The target is a bacterial HicB family antitoxin of a type II toxin-antitoxin system, or possibly one domain of it: MKYKGYEAIIEYDEEDRLFFGRVINIKDIIVFDGLSVDELEQSFQDVIDEYLADCQALNKTPEKPLSKSSSSINAG

The starting binder is a nanobody: DVQLVESGGGLVHPGGSLRLSCAASGRTSSIKLVGWFRQAPGKDREFVAAINWRGGITYYADSVQGRFTISRDNDKNSVYLQMNSLKPEDTAVYYCAASLVLYISVADSGYYYWGRGTQVTVSS

Predicted starting complex, target first:
């Protein structure tokens, strides 16, 4: 599941009958849940939008996923 | 408001174990996520473990997976971190954090409740 460049893994908890997700490849902890796939997707988008808004309000660069490539960095 | 009190820190030899406790008080019904974070001298605060307050879903940093276990006691509004097979690199101040939203940023304290921290030292 992807939104605004963030990727999350999704699981289902049988005991609580709840979908839940965690954003991957970042140090910050961003999680979300929903009772249906539609709720889960909305919760994911909402939590990412909140995270980005908080970063902006605090003059903080949002953490980007750790897909920092080993590709050569040629500053031109 | 929510107040968090950590306990259980101390000095331990490599390979040893400690159990940290985080007792939450105040308006705890709004808590959605509780986590343990740690900060070693000269380093950024980093995620250790978190637990979803309602569903009991647990999350771990790769560096502690299989060694640490987060759990909760809903009746006591408490969260525990069982730390086994401790290594010198686990030495840090451990902070409990409670969030009214489903995220906690390691670089920020503006929207979450933080405890005062408890020192864990793993040394020969």
């Amino acid at each position: 599941m992807k939104y605004k460049g963030y990727e999350a893994i999704i699981e289902y908890d049988e005991e609580d009958r709840l979908f839940f997700g965690r954003v991957i490849n970042i140090k910050d902890i961003i999680v979300f849940d929903g009772l249906s796939v539609d709720e889960l997707e909305q919760s994911f988008q909402d939590v990412i939008d909140e995270y980005l808004a908080d970063c902006q309000a605090l003059n903080k660069t949002p953490e980007k996923p750790l897909s920092k490539s080993s590709s050569s960095i040629n500053a031109g | 408001d929510v107040q968090l009190v950590e306990s259980g820190g101390g000095l331990v030899h490599p390979g040893g174990s400690l159990r940290l406790s985080c007792a939450a008080s105040g308006r705890t019904s709004s808590i959605k996520l509780v986590g343990w974070f740690r900060q070693a001298p000269g380093k950024d605060r980093e995620f250790v473990a978190a637990i979803n307050w309602r569903g009991g879903i647990t999350y771990y940093a790769d560096s502690v997976q299989g060694r640490f276990t987060i759990s909760r006691d809903n009746d006591k509004n408490s969260v525990y971190l069982q730390m086994n097979s401790l290594k010198p690199e686990d030495t840090a101040v451990y902070y409990c954090a409670a969030s009214l939203v489903l995220y906690i940023s390691v670089a920020d304290s503006g929207y979450y409740y933080w405890g005062r921290g408890t020192q864990v030292t793993v040394s020969s």

Residues are numbered sequentially along each chain, not by an antibody scheme. All structures and binding effects here are computed, not measured.

The site spans target strands bearing Phe20, Arg22 and Ile29 to Asp33, a helical face bearing Val47, Glu50, Tyr51, Asp54 and Leu58, and loops bearing Lys27, Asp28 and Lys60. The nanobody's CDR3 pairs backbone to backbone with target Ile29 and Val31 and reaches the helix, while CDR2 covers the strands. Every edit is made in the nanobody, on the best design so far, and judged against that design.

The first candidate combines Gly110Asp and Tyr111Lys in CDR3, and it is predicted to boost binding. Tyr111 lay against target Asp54 and Leu58; the lysine gives up Leu58 but forms a salt bridge with Asp54. Binder Ser109 also gains a hydrogen bond to that aspartate. The new charge pair plausibly outweighs the repulsion from placing Asp110 nearby. Both edits are kept.

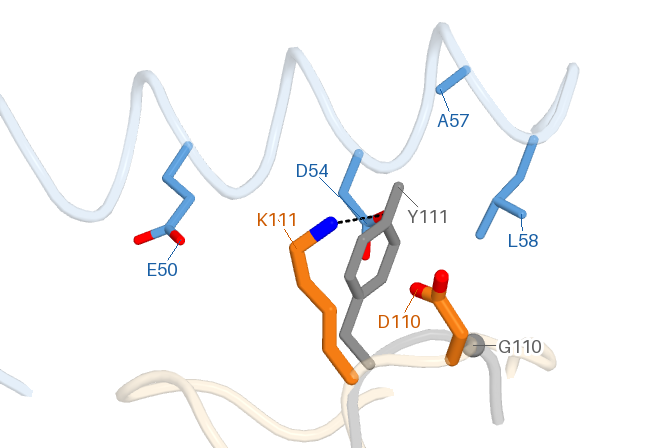
Tyr111Lys and Gly110Asp near target Glu50, Asp54 and Leu58, with old side chains in gray, new ones in orange and target residues in blue. Only one of the repeated predictions is pictured each time, with dashes for its possible hydrogen bonds; some don't hold up in repeat predictions, and the text doesn't count them.

With Tyr103Lys in CDR3, computed binding goes down. The tyrosine rests against target Ile30, Glu50, Tyr51 and Asp54 and hydrogen-bonds to Asp54, whereas the lysine version cannot be placed reliably. Despite the neighboring acids, a flexible charged chain seems a poor substitute for a broad ring.

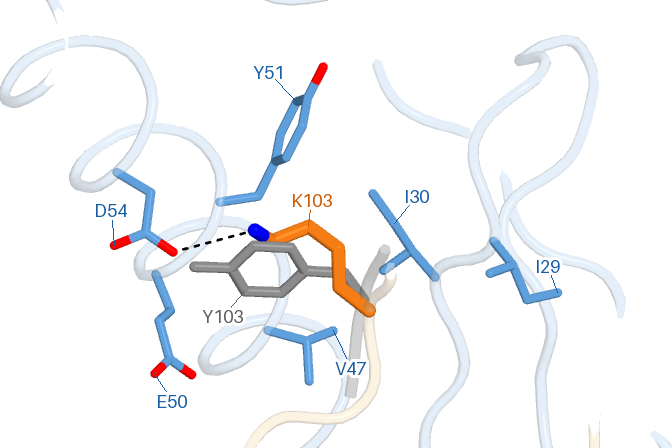
Tyr103Lys beside target Ile30, Glu50, Tyr51 and Asp54.

The next candidate, Asn52Ile in CDR2 with Leu102Phe and Tyr103Leu in CDR3, underperforms in silico. Its binding geometry is uncertain. Isoleucine cannot reproduce Asn52's hydrogen bond to target Asp33, and the ring at 103 is gone, but the blame cannot be divided among the edits.

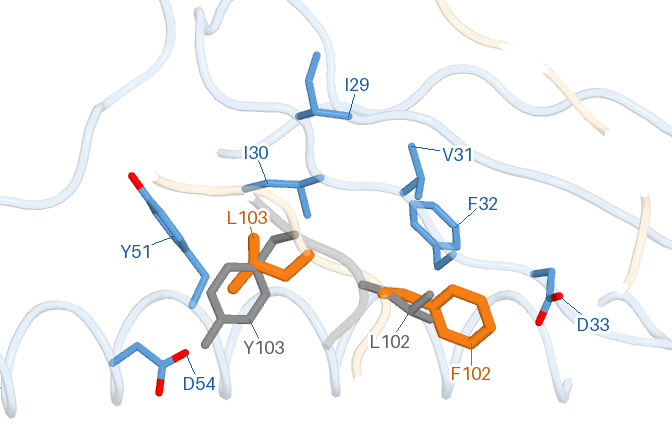
Tyr103Leu and Leu102Phe near target Ile30, Val31, Tyr51 and Asp54.

Leu102Gly alone leaves computed binding about level. Glycine loses the leucine's side-chain contact with target Val31 but retains the backbone hydrogen bond, suggesting that the leucine side chain adds little. The edit is not adopted.

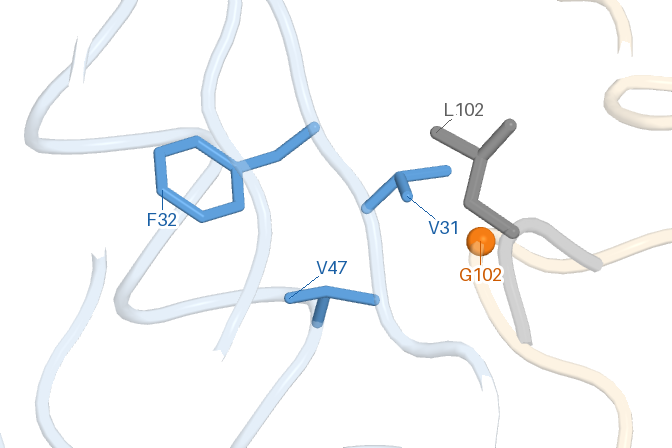
Leu102Gly beside target Val31, Phe32 and Val47.

Together, the CDR3 edits Val101Ile, Asp108Asn and Ser109Gly are predicted to diminish binding. Ile101 meets target Glu50 as valine did, and Asn108 settles against target Leu58. Gly109, however, loses the hydrogen bond to target Asp54, and binder Phe47 and Ile57 lose contact with target Arg22 and Leu18, respectively. These losses may outweigh the gains.

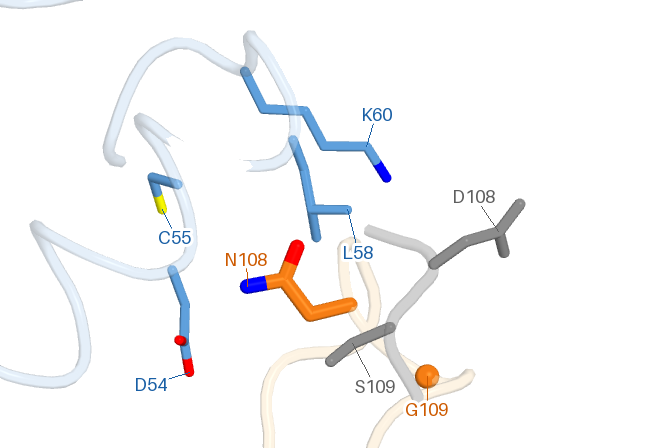
Asp108Asn and Ser109Gly near target Asp54, Leu58 and Lys60.

Asp108Glu makes no appreciable difference in silico. Either acid only grazes target Leu58, so the extra length finds no new partner. Asp108 stays.

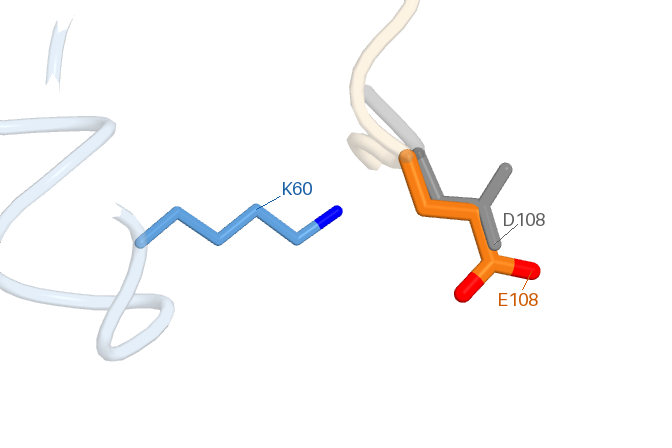
Asp108Glu near target Lys60.

Computed binding goes down with the CDR3 trio Leu102Tyr, Tyr103Gln and Tyr112Trp. No dependable arrangement of the complex emerges. Tyr112 had only brushed target Asp54, so losing the extensively engaged ring at 103 is the likelier cause, though it is not isolated here.

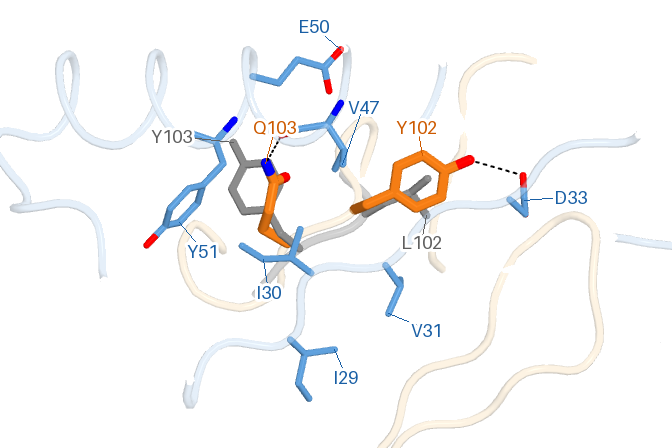
Tyr103Gln and Leu102Tyr near target Ile30, Val31, Glu50 and Tyr51.

A candidate carrying Leu102Lys, Tyr103Phe and Tyr112Gly performs about as well in silico as the best design so far. Phe103 keeps the ring's contacts with target Ile30, Glu50, Tyr51 and Asp54, without the hydrogen bond. Lys102 holds on to target Val31 and adds a salt bridge to target Asp33, while Gly112 makes no lasting contact. The ring appears to matter more than its hydroxyl, although the salt bridge could mask a cost. These edits are set aside.

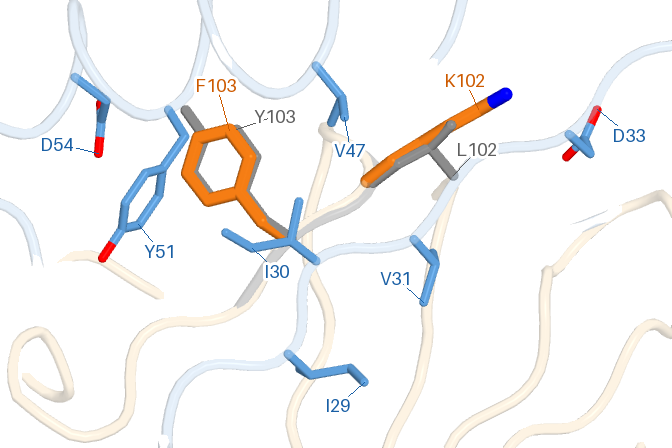
Tyr103Phe and Leu102Lys near target Ile30, Val31, Asp33 and Tyr51.

Tyr103Ser, Ile104Leu and Lys111Asp, all in CDR3, are jointly predicted to diminish binding. The modelled placement is unreliable, leaving only chemical inference. Serine is too small to cover the surface that tyrosine did, and Asp111 would repel target Asp54, which lysine attracted. The effect of changing Ile104, a partner of target Ile29, cannot be separated out.

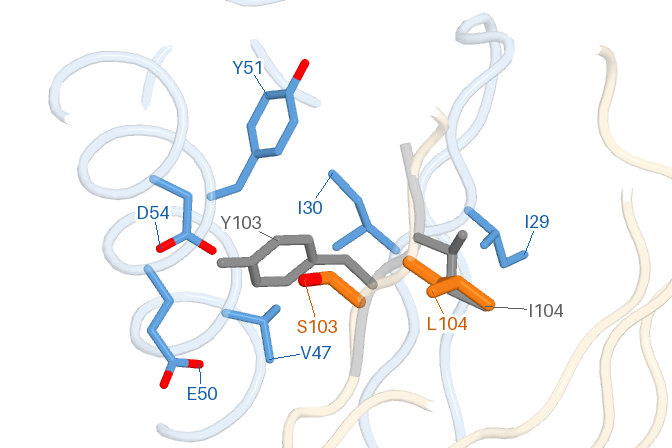
Tyr103Ser and Ile104Leu near target Ile29, Ile30, Tyr51 and Asp54.

The pair Tyr103Ile and Ser109Pro underperforms in silico. Ile103 still lies against target Ile30, Glu50 and Tyr51 but no longer reaches Asp54, and Pro109 loses the serine's hydrogen bond to the same residue. Either loss could contribute, as could proline's constraint on the loop.

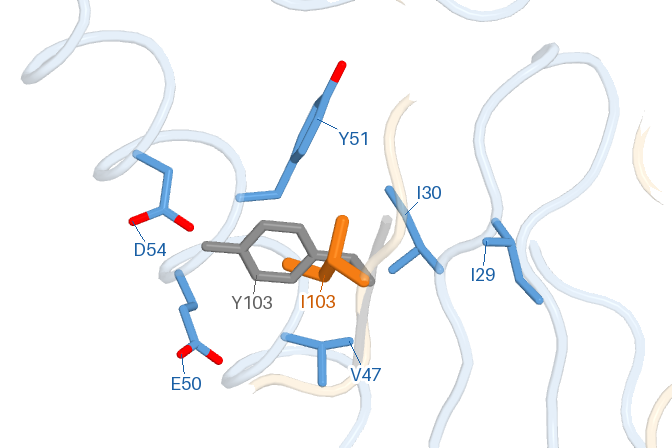
Tyr103Ile beside target Ile30, Glu50, Tyr51 and Asp54.

Tyr103Asn on its own is predicted to diminish binding. The nanobody again has no well-defined position on the target. Asparagine can form hydrogen bonds, but that ability apparently cannot replace an aromatic surface against target Ile30 and Tyr51.

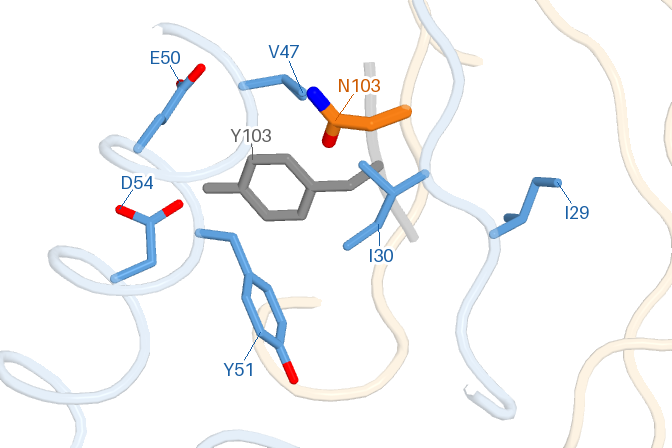
Tyr103Asn beside target Ile30, Glu50, Tyr51 and Asp54.

With Gly55Thr in CDR2 and Leu102Phe and Ile104Met in CDR3, computed binding goes up. Phe102 and Met104 preserve the backbone pairing with target Val31 and Ile29, and the new ring lies against Val31. Thr55 lightly touches target Leu18 and Asp33 as well as Asp16. Yet Met104 loses the side-chain contact with Ile29, and binder Asn52 and Ser109 lose hydrogen bonds, so the contacts do not readily explain the gain. All three edits carry forward.

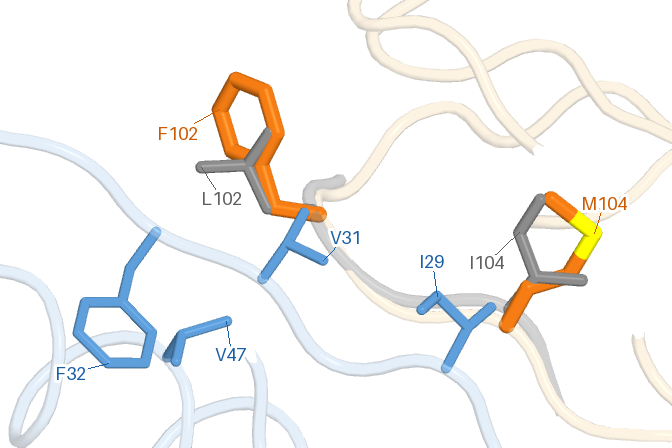
Leu102Phe and Ile104Met near target Ile29, Val31, Phe32 and Val47.

Tyr59Phe in CDR2, joined by Ser105Asn and Ser109Gly in CDR3, underperforms in silico. Phe59 still covers target Phe20 and Val31, Asn105 still meets target Asp28, and Gly109 gives up only glancing contacts with the helix. Glycine may loosen the loop, but the contacts show no clear cause.

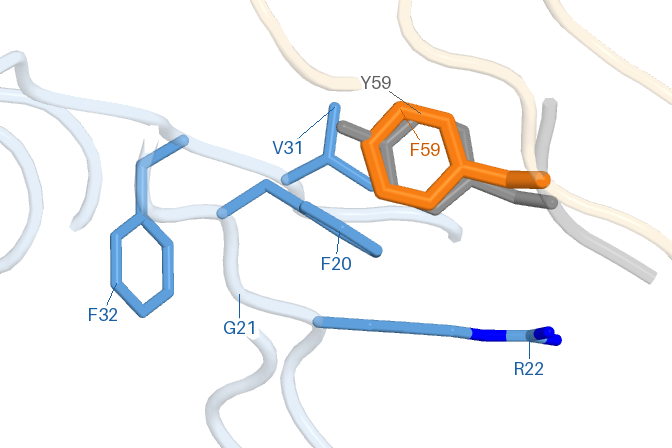
Tyr59Phe beside target Phe20, Arg22 and Val31.

Asp108Tyr is predicted to boost binding, and it is kept. Like the aspartate, the tyrosine only skims target Leu58 and Lys60, so contacts do not account for the result. Removing a negative charge near an acidic helix may help, or the ring may favor a useful loop shape.

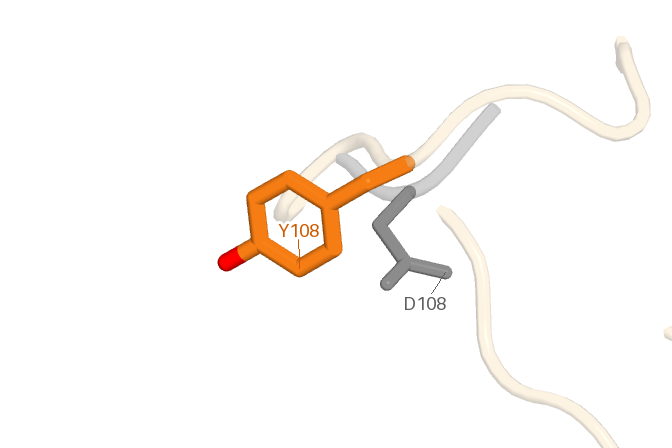
Asp108Tyr, with no target residue close enough to be drawn.

Next comes Ala107Thr in CDR3, which outperforms the best design so far in silico. Alanine simply rested against target Lys60, whereas threonine, with its added hydroxyl, forms a hydrogen bond to it. That polar contact is a plausible source of the gain, and Thr107 is retained.

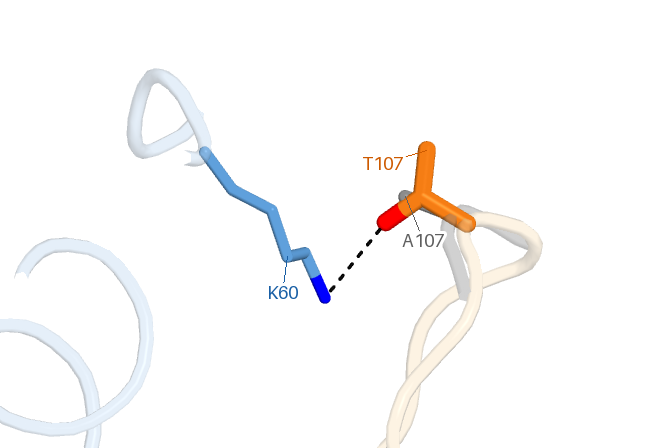
Ala107Thr beside target Lys60.

Computed binding goes up when Tyr59Phe is combined with the CDR3 edits Val106Tyr and Tyr112Gln. Val106 scarcely reached target Asp28; Tyr106 makes a backbone hydrogen bond to it and lies against target Lys27. Binder Ser105 now hydrogen-bonds to target Asp28 and Lys60. Phe59 keeps the tyrosine's contacts, and Gln112 has no steady partner. A better fit around 105 and 106 is the likeliest explanation, though no edit is tested alone. All three are adopted.

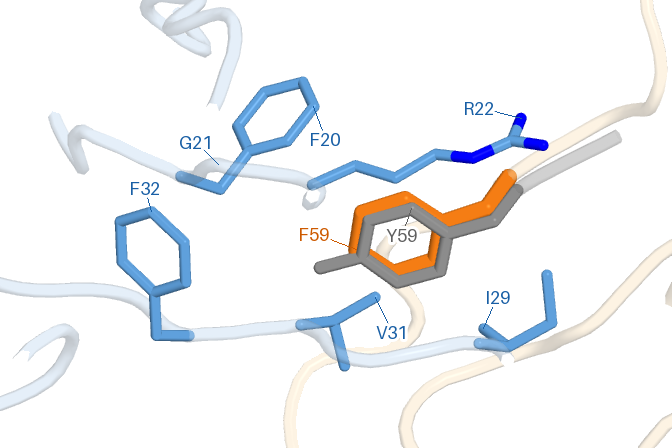
Tyr59Phe beside target Phe20, Arg22, Ile29 and Val31.

Tyr108Arg is predicted to diminish binding. By now Tyr108 both rests against target Lys60 and makes a backbone hydrogen bond to it. Arginine keeps only the hydrogen bond, and binder Asn52 loses its regained bond to target Asp33. A ring probably suits the lysine's hydrocarbon stem better than another positive charge does.

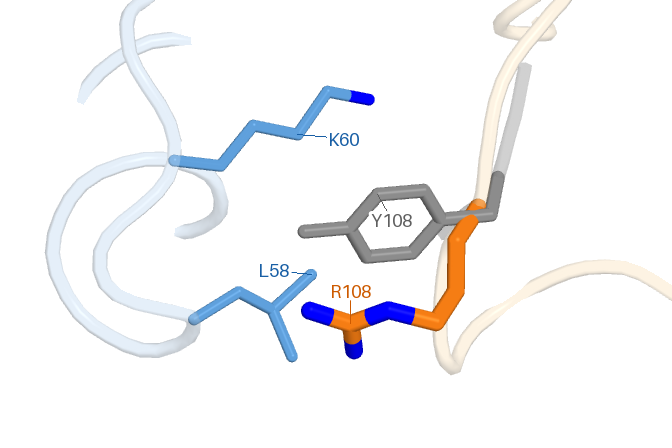
Tyr108Arg near target Leu58 and Lys60.

With Phe102Ile, computed binding goes down sharply. Isoleucine keeps both kinds of contact with target Val31 and even reaches target Val47, while binder Asn52 loses its bond to target Asp33. That bond was also lost in a candidate that improved, so the contacts do not explain so large a drop. Since glycine was tolerated here in an earlier design, isoleucine's branching close to the backbone may be part of the problem.

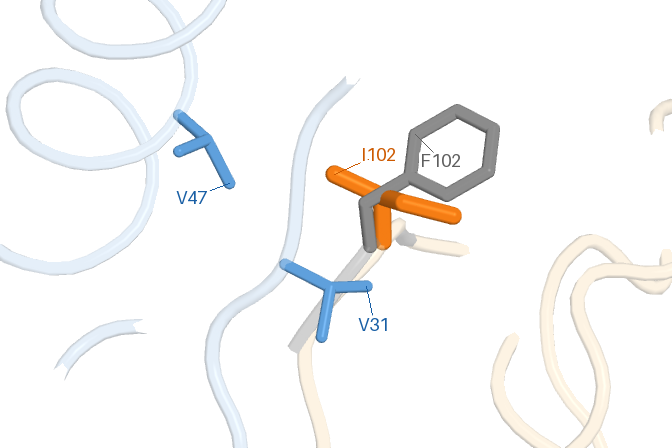
Phe102Ile beside target Val31 and Val47.

The best design overall carries Gly55Thr, Tyr59Phe, Leu102Phe, Ile104Met, Val106Tyr, Ala107Thr, Asp108Tyr, Gly110Asp, Tyr111Lys and Tyr112Gln. It far outperforms the starting nanobody in silico, with a confidently modelled interface: DVQLVESGGGLVHPGGSLRLSCAASGRTSSIKLVGWFRQAPGKDREFVAAINWRTGITFYADSVQGRFTISRDNDKNSVYLQMNSLKPEDTAVYYCAASLVFYMSYTYSDKQYWGRGTQVTVSS

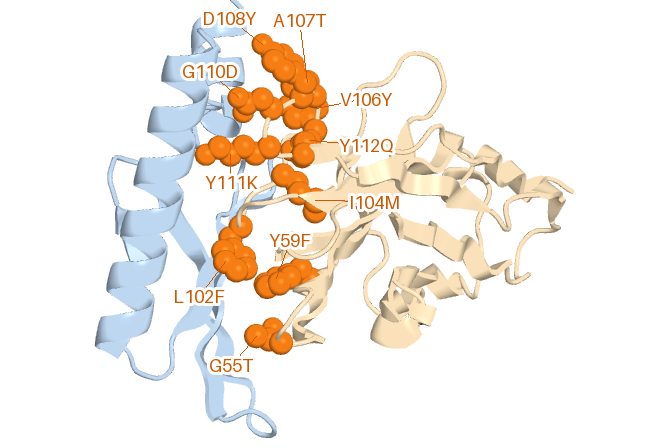
The whole final complex, with the target in pale blue, the binder in pale orange and side chains that differ from the start as orange spheres.

For this target, the predictions favor a CDR3 that pairs through binder positions 102 and 104 with the backbone of target Val31 and Ile29. They favor an aromatic ring at binder 103, against target Ile30 and the helix, and phenylalanine over isoleucine at 102. Binder Lys111 supplies a positive charge for target Glu50 and Asp54. Around target Lys27, Asp28 and Lys60, the favored binder has tyrosines at 106 and 108 and small hydroxyl side chains at 105 and 107, although Thr107's hydrogen bond does not persist in the final model. In CDR2, Ile57 and an aromatic residue at 59 cover target Phe20, while Asn52 hydrogen-bonds to target Asp33.

The predictions argue against non-aromatic residues at binder 103, isoleucine at 102 and arginine at 108. Less certainly, because these edits come only in combinations, they also disfavor an acid at 111 and glycine or proline at 109.